Engineer: The target is thioredoxin from Megasphaera: MAVVSIDSDADFSVKVLRQPGIVIADFWAPWCEPCKMVHSEISQAAANFGDAVKVVRINVDTMRNVAEKYEIMAVPTLLFFKDGKPLKRIIGYASQAEISKFLASVVAENKAAGFDNKNIGMI

The starting design is an 82-residue minibinder: NKKEEKFEKLMEKIFKKLYKELAKEEGIDLKEYPVDMVYSILGLFFIRFRKNPPETEESMENKIRKNLRKFFKQLKEQKKQQ

Predicted complex (target, then binder):
Amino acid sequence: MAVVSIDSDADFSVKVLRQPGIVIADFWAPWCEPCKMVHSEISQAAANFGDAVKVVRINVDTMRNVAEKYEIMAVPTLLFFKDGKPLKRIIGYASQAEISKFLASVVAENKAAGFDNKNIGMI
Amino acid sequence: NKKEEKFEKLMEKIFKKLYKELAKEEGIDLKEYPVDMVYSILGLFFIRFRKNPPETEESMENKIRKNLRKFFKQLKEQKKQQ
């Protein structure tokens, strides 16, 4: 599992927009108490997916242009990207179970597109 | 800073009024959302408006209203995707 802080617009481009696969963008702020809990939930969920899922942390106080571009209106907010394209937004608290369920559905969809016979509900 | 404090108090007053009005208008049950999330919205308004503060109370109200409508639209989209 790799959790990385985004410190510039160029860094966001490299680590999110040009990052193949699944990236969870964790938008947070230092004044946001529940953001700490959500970060823990994200880390636990992502750990089950190894290198298939990357996690980045984006401080809305310092990364204002990115937060505005993606219309982040509250923290915590999670944006899920696949191959640099936004896929899903979760506003507010998100549990490990909720995050894992979505990640599993995205991973299963990739396998199904590749002729995987697990479509019969094993995931 | 008294100028910043006056600005923040006015913004908070307008925000609280509009948040309730727009949630009712949009059919959003505010009990479903924790108080901490509501205050994070206000915090983001403070950050975004500090560098380019609205010149008038009417302009501030219009900007707050526009952003709250976007937020409630996002909440509705999230509920549909559940």
């Amino acid at each position: 599992m790799a959790v990385v802080s985004i410190d510039s617009d160029a860094d966001f481009s490299v680590k999110v927009l040009r990052q193949p696969g699944i990236v969870i963008a964790d938008f947070w702020a230092p004044w946001c108490e529940p953001c700490k809990m959500v970060h823990s939930e994200i880390s636990q969920a992502a750990a089950n997916f190894g290198d298939a899922v990357k996690v980045v942390r984006i401080n809305v106080d310092t990364m204002r242009n990115v937060a505005e571009k993606y219309e982040i209106m509250a923290v915590p907010t999670l944006l899920f990207f696949k191959d640099g394209k936004p896929l899903k937004r979760i506003i507010g608290y998100a549990s490990q179970a909720e995050i894992s369920k979505f990640l599993a559905s995205v991973v299963a969809e990739n396998k199904a597109a590749g002729f995987d016979n697990k479509n019969i509900g094993m995931i | 800073n008294k100028k910043e404090e006056k600005f923040e108090k006015l913004m908070e007053k307008i925000f609280k009024k509009l948040y309730k009005e727009l949630a009712k208008e949009e059919g959003i049950d505010l009990k479903e959302y924790p108080v901490d999330m509501v205050y994070s919205i206000l915090g983001l308004f403070f950050i975004r408006f500090r560098k380019n503060p609205p010149e008038t109370e009417e302009s501030m109200e219009n900007k707050i209203r526009k952003n709250l409508r976007k937020f409630f639209k996002q909440l509705k989209e999230q509920k549909k995707q559940q």

How does it sit?

Analyst: The structures and binding effects here are all computed, not measured. The binder's second helix lays S40, I41, L44 and I47 against target loops bearing W31, M73, A74 and V75. Its third helix places F71 on target M73, and L75 on target I91. Binder S40, R48, Q74 and Q78 hydrogen-bond to the target's backbone.

Engineer: Would you expect L44M with Q74N to help this binder engage the target?

Analyst: No, they should hinder it severely, and no reliable pose emerges. L44 originally touches target W31, V60, M73 and A74, while Q74 bonds to target E71's backbone. Shorter asparagine may not reach, though either substitution could be responsible.

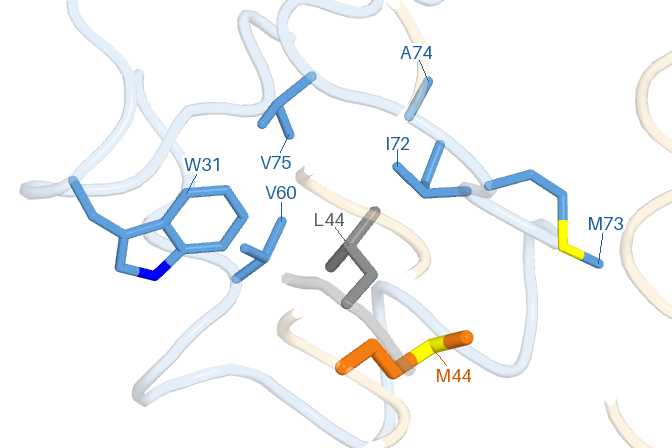
L44M overlaid on the parent's pose near target W31, V60 and M73, with the old side chain gray, the new orange and target residues blue. These views use one predicted model apiece and draw its polar contacts as dashes; the text goes by what most predictions agree on, which may be fewer bonds.

Engineer: Do S40M, G43F and Q74M reduce affinity?

Analyst: Yes, predicted affinity falls sharply, with no dependable pose. Methionine cannot reproduce the hydrogen bonds from S40 and Q74 to target V75 and E71, and phenylalanine may crowd target W31, which G43 only grazes.

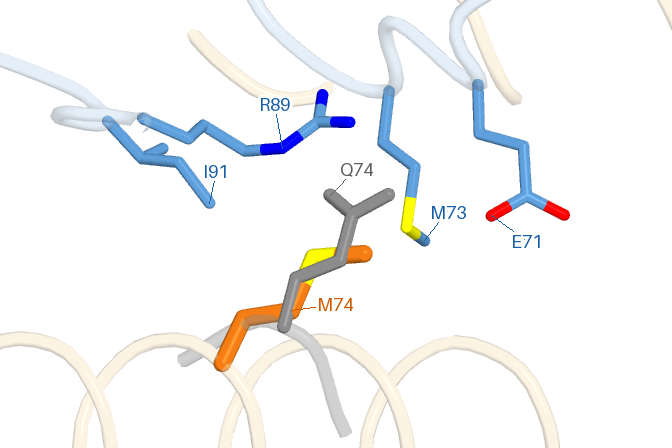
Q74M beside target E71, R89 and I91.

Engineer: Could I41V with N67G boost binding?

Analyst: Yes, a large gain is predicted, and this becomes the parent sequence. V41 still touches target A74, and G67, like the asparagine, only brushes target M73. Binder K70 gains packing against target E71, and F71 against target A74. Smaller residues may let the third helix settle closer, but neither earns the credit alone.

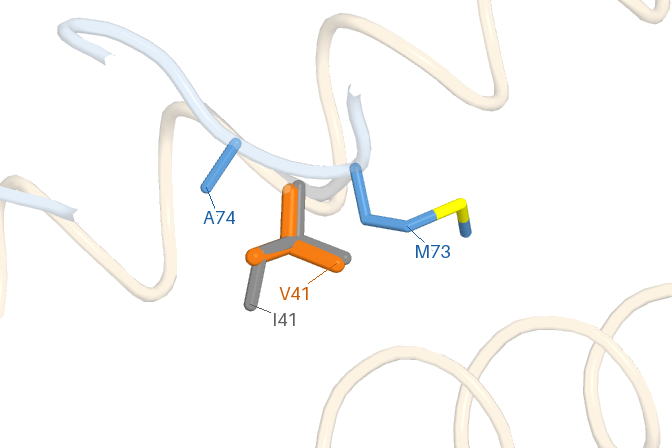
I41V beside target M73 and A74.

Engineer: Is it correct that the L44N, K70R design outperforms the parent sequence?

Analyst: No, it is predicted to underperform badly. L44's packing on target V60, M73 and A74 gives way to glancing contact, probably because polar asparagine suits this greasy patch poorly. R70 trades a salt bridge with target E71 for contact with target M73.

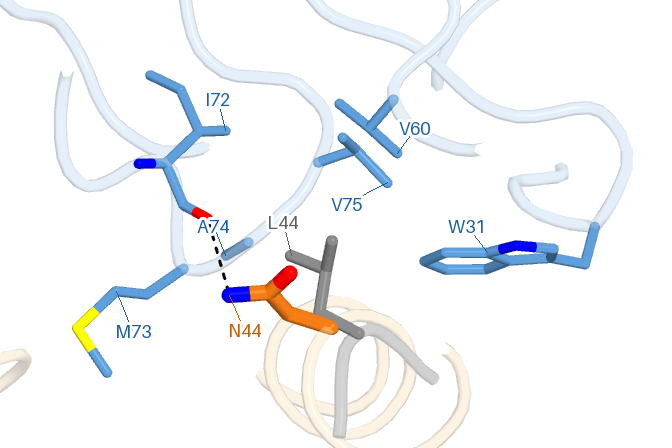
L44N among target W31, V60, M73 and A74.

Engineer: Should S59E, K70I and K73R help engagement?

Analyst: Yes, they should, and all three enter the parent sequence. I70 gives up the salt bridge but packs against both target E71 and M73. Binder positions 59 and 73 make no lasting contact before or after, so nonpolar packing at 70 is a plausible, unisolated cause.

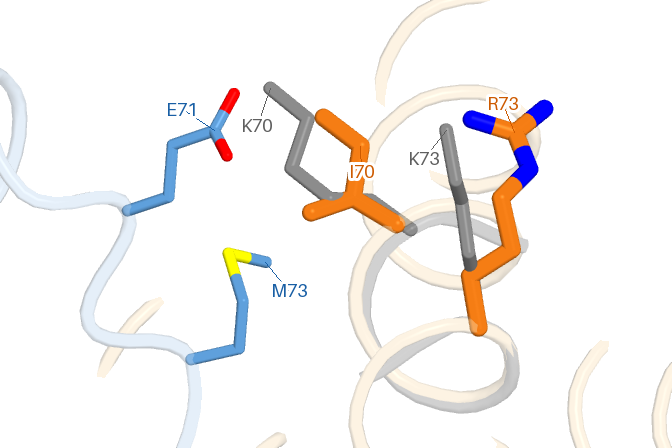
K70I and K73R with target E71 and M73.

Engineer: Do D36V and Y39I lower affinity?

Analyst: No, predicted affinity seems steady, and the parent sequence stays. Valine rests on target P34 as aspartate does, suggesting the charge is dispensable. Position 39 loses only a faint touch on target W31.

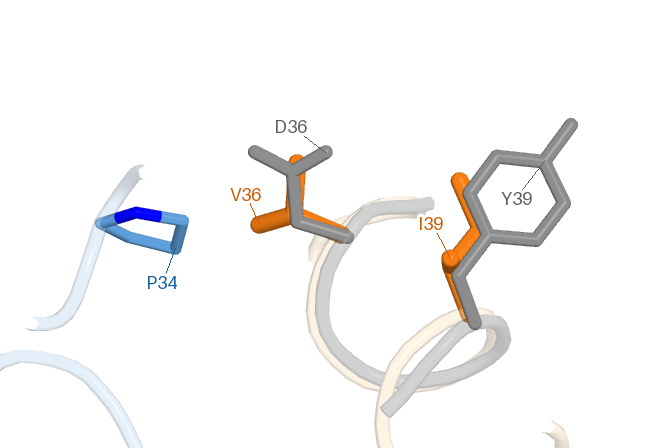
D36V and Y39I with target P34.

Engineer: Could M37L with L44V strengthen binding?

Analyst: No, modelled binding stays level, so neither is kept. L37 retains target I91 and adds target G92, while V44 keeps target M73 but loses V60, I72 and A74. Both remain hydrophobic, and their effects may be small or may cancel.

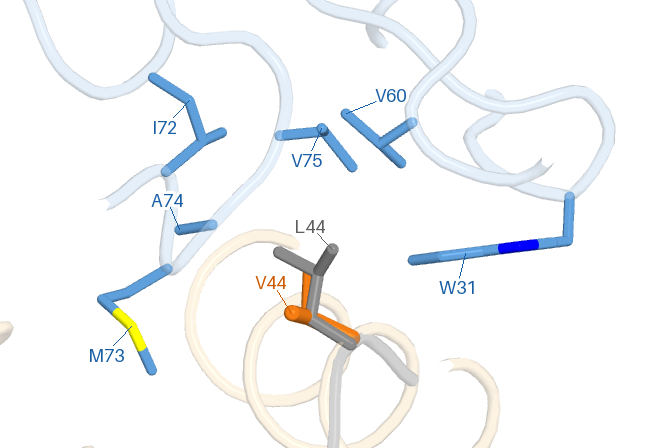
L44V among target V60, I72, M73 and A74.

Engineer: Is it fair to say that I47W with Q74Y beats the parent sequence?

Analyst: No, it is predicted to fall far behind, without a trustworthy pose. In the parent, I47 fits against target W31, D61 and R64, and Q74 against target R89 and I91. Large rings may overfill these sites or break the bond to target E71.

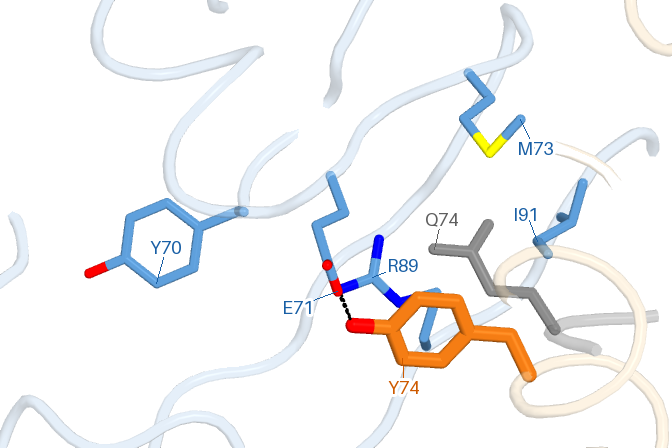
Q74Y near target E71, R89 and I91.

Engineer: Would you expect M37Y, K51T and Q81Y to help?

Analyst: No, they should hinder engagement greatly. Y37 scarcely holds methionine's contact with target I91, and T51 loses lysine's contacts with target R64 and N65. Y81 packs against target K88 and F102, where glutamine only grazes K88, but the pose shifts and binder S40 loses its bond to target V75.

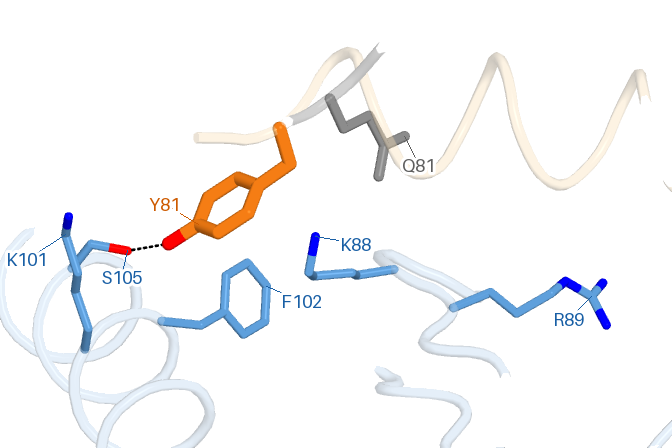
Q81Y near target K88 and F102.

Engineer: Do D36L, I47P and R48L reduce affinity?

Analyst: Yes, computed affinity drops steeply. L36 keeps target P34, but P47 loses most of isoleucine's packing, and proline may distort the helix. L48 forfeits arginine's salt bridge with target E68 and its hydrogen bond to target I72's backbone.

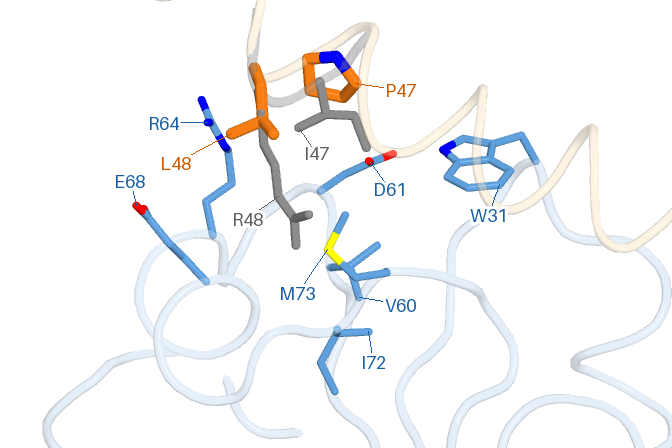
I47P and R48L near target W31, R64, E68 and I72.

Engineer: Could L22M, S40F and G43R boost binding?

Analyst: No, much weaker binding is predicted. F40 loses serine's packing and its bond to target V75, suggesting the site needs something small and polar. R43 gains packing on target W31, but binder D36 and M37 lose theirs. Binder position 22 stays off the interface.

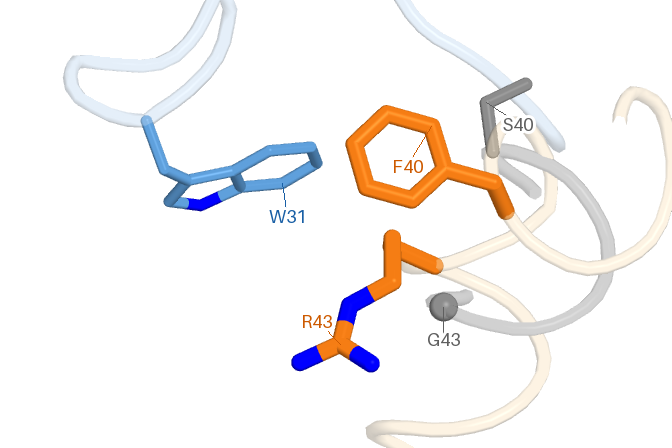
S40F and G43R near target W31, with the parent overlaid on the new pose.

Engineer: Is it correct that L44V with I47R outperforms the parent sequence?

Analyst: No, its predicted binding is far poorer. V44 makes a backbone hydrogen bond with target M73, and R47 keeps target W31 while forming a salt bridge with target D61. However, binder D36, M37 and S40 lose target P34, I91 and W31, respectively. The new contacts may come at the cost of the helix's seating.

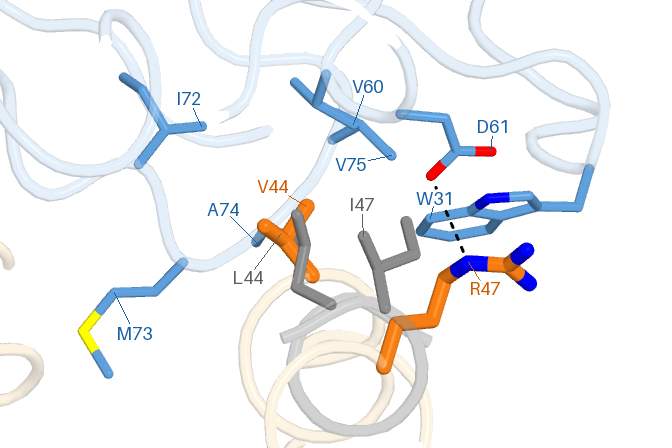
L44V and I47R near target W31, D61 and M73.

Engineer: Should V41I, L75K and Q78K help engagement?

Analyst: No, they should harm it severely, and the pose becomes uncertain. V41I restores bulk beside target A74. L75 and Q78 both cover target I91 in the parent, with Q78 bonding to its backbone, so lysines there may bury charge against a nonpolar surface.

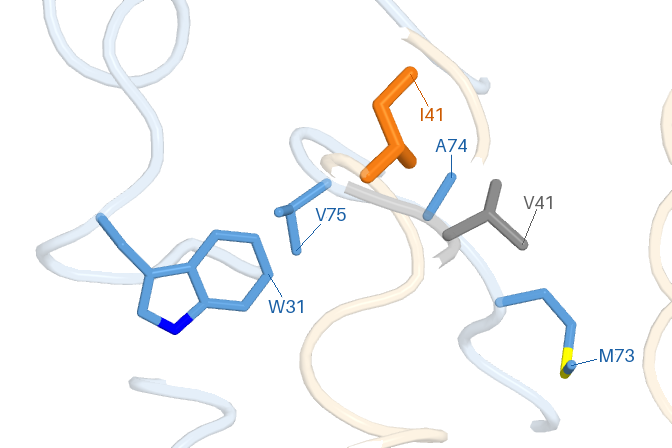
V41I overlaid on the parent's pose near target M73, A74 and V75.

Engineer: Do K51M, Q74N and Q78R weaken affinity?

Analyst: Yes, a large loss is predicted, with no convincing pose. The original residues hydrogen-bond to target N65, E71 and I91, respectively. Changing their reach or polarity may break those bonds, though the effects cannot be separated.

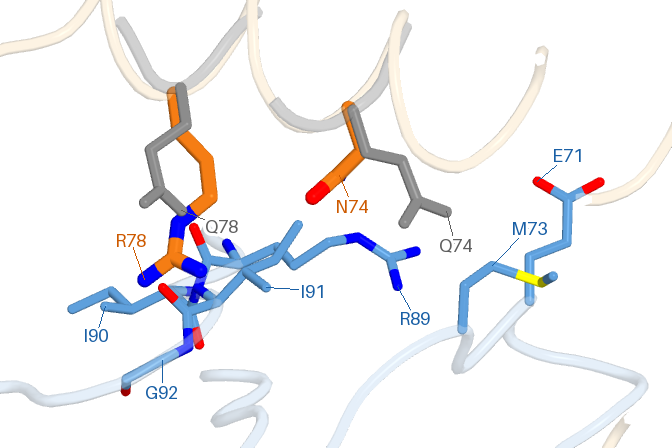
Q78R and Q74N overlaid on the parent's pose near target E71, R89 and I91.

Engineer: Could K31S with I47R improve binding?

Analyst: No, modelled binding is much weaker. Binder position 31 has no steady contact either way. R47 keeps target W31 but loses target D61 and R64, and binder D36, M37 and S40 shed the same contacts as in the earlier I47R design. That repetition points toward the arginine.

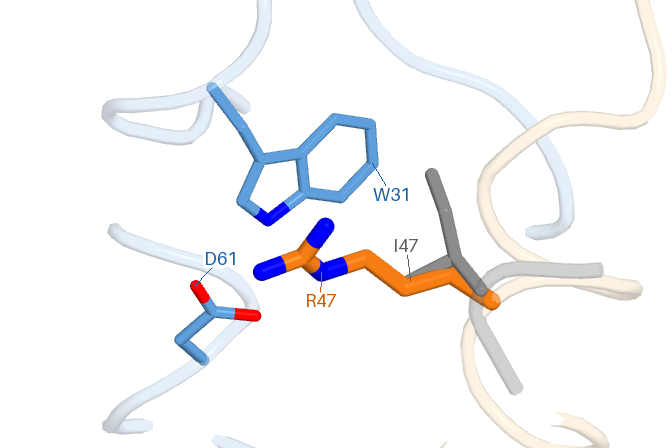
I47R near target W31 and D61, with the parent overlaid on the new pose.

Engineer: Is it fair to say that V41I, F71Y and Q81V improve on the parent sequence?

Analyst: No, they are predicted to do far worse. I41 keeps target A74, Y71 adds target I91, and position 81 still skims target K88, so local contacts explain little. Elsewhere, binder S40, I47 and Q74 lose some packing, perhaps because extra bulk disturbs the fit.

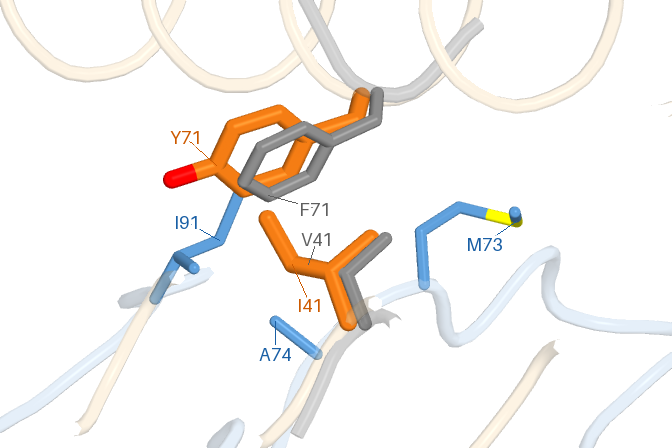
F71Y and V41I near target M73, A74 and I91.

Engineer: Which design comes out best overall?

Analyst: The one carrying I41V, S59E, N67G, K70I and K73R. It has a confidently modelled interface and is predicted to bind far better than the start: NKKEEKFEKLMEKIFKKLYKELAKEEGIDLKEYPVDMVYSVLGLFFIRFRKNPPETEEEMENKIRKGLRIFFRQLKEQKKQQ

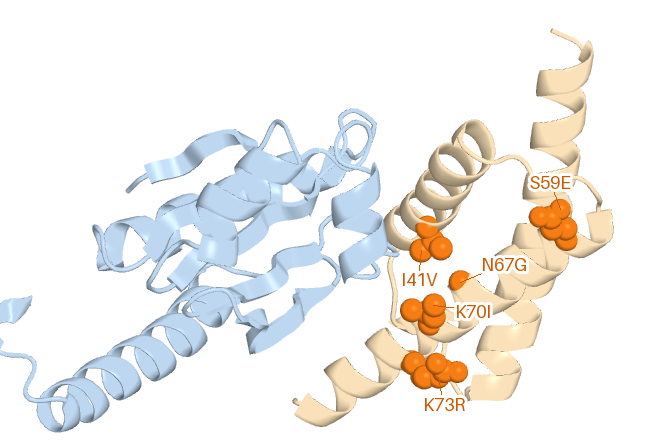
The final complex, with the target pale blue, the binder pale orange and side chains that differ from the start as orange spheres.

Engineer: What does this target want from a binder?

Analyst: The predictions favor compact hydrophobic packing surrounded by hydrogen bonds to the target's backbone. On the binder's second helix, that means small, polar S40 bonding to target V75, V41 on target A74, aliphatic L44 over target M73, and I47 against target W31. Binder R48 pairs with target E68 and bonds to target I72, while K51 reaches target N65.

On the third helix, they favor G67 alongside nonpolar I70 and F71 near target M73, with glutamines at 74 and 78 reaching the backbone of target E71 and I91. Binder M37 and L75 supply nonpolar cover for target I91.

Binder positions 36 and 39 appear tolerant, as do 37 and 44 toward a paired aliphatic exchange. The predictions disfavor bulk at 40, a polar residue at 44, arginine, proline or tryptophan at 47, charge at 75, and replacing Q74 or Q78. Because every design changes several residues together, these individual preferences remain inferences.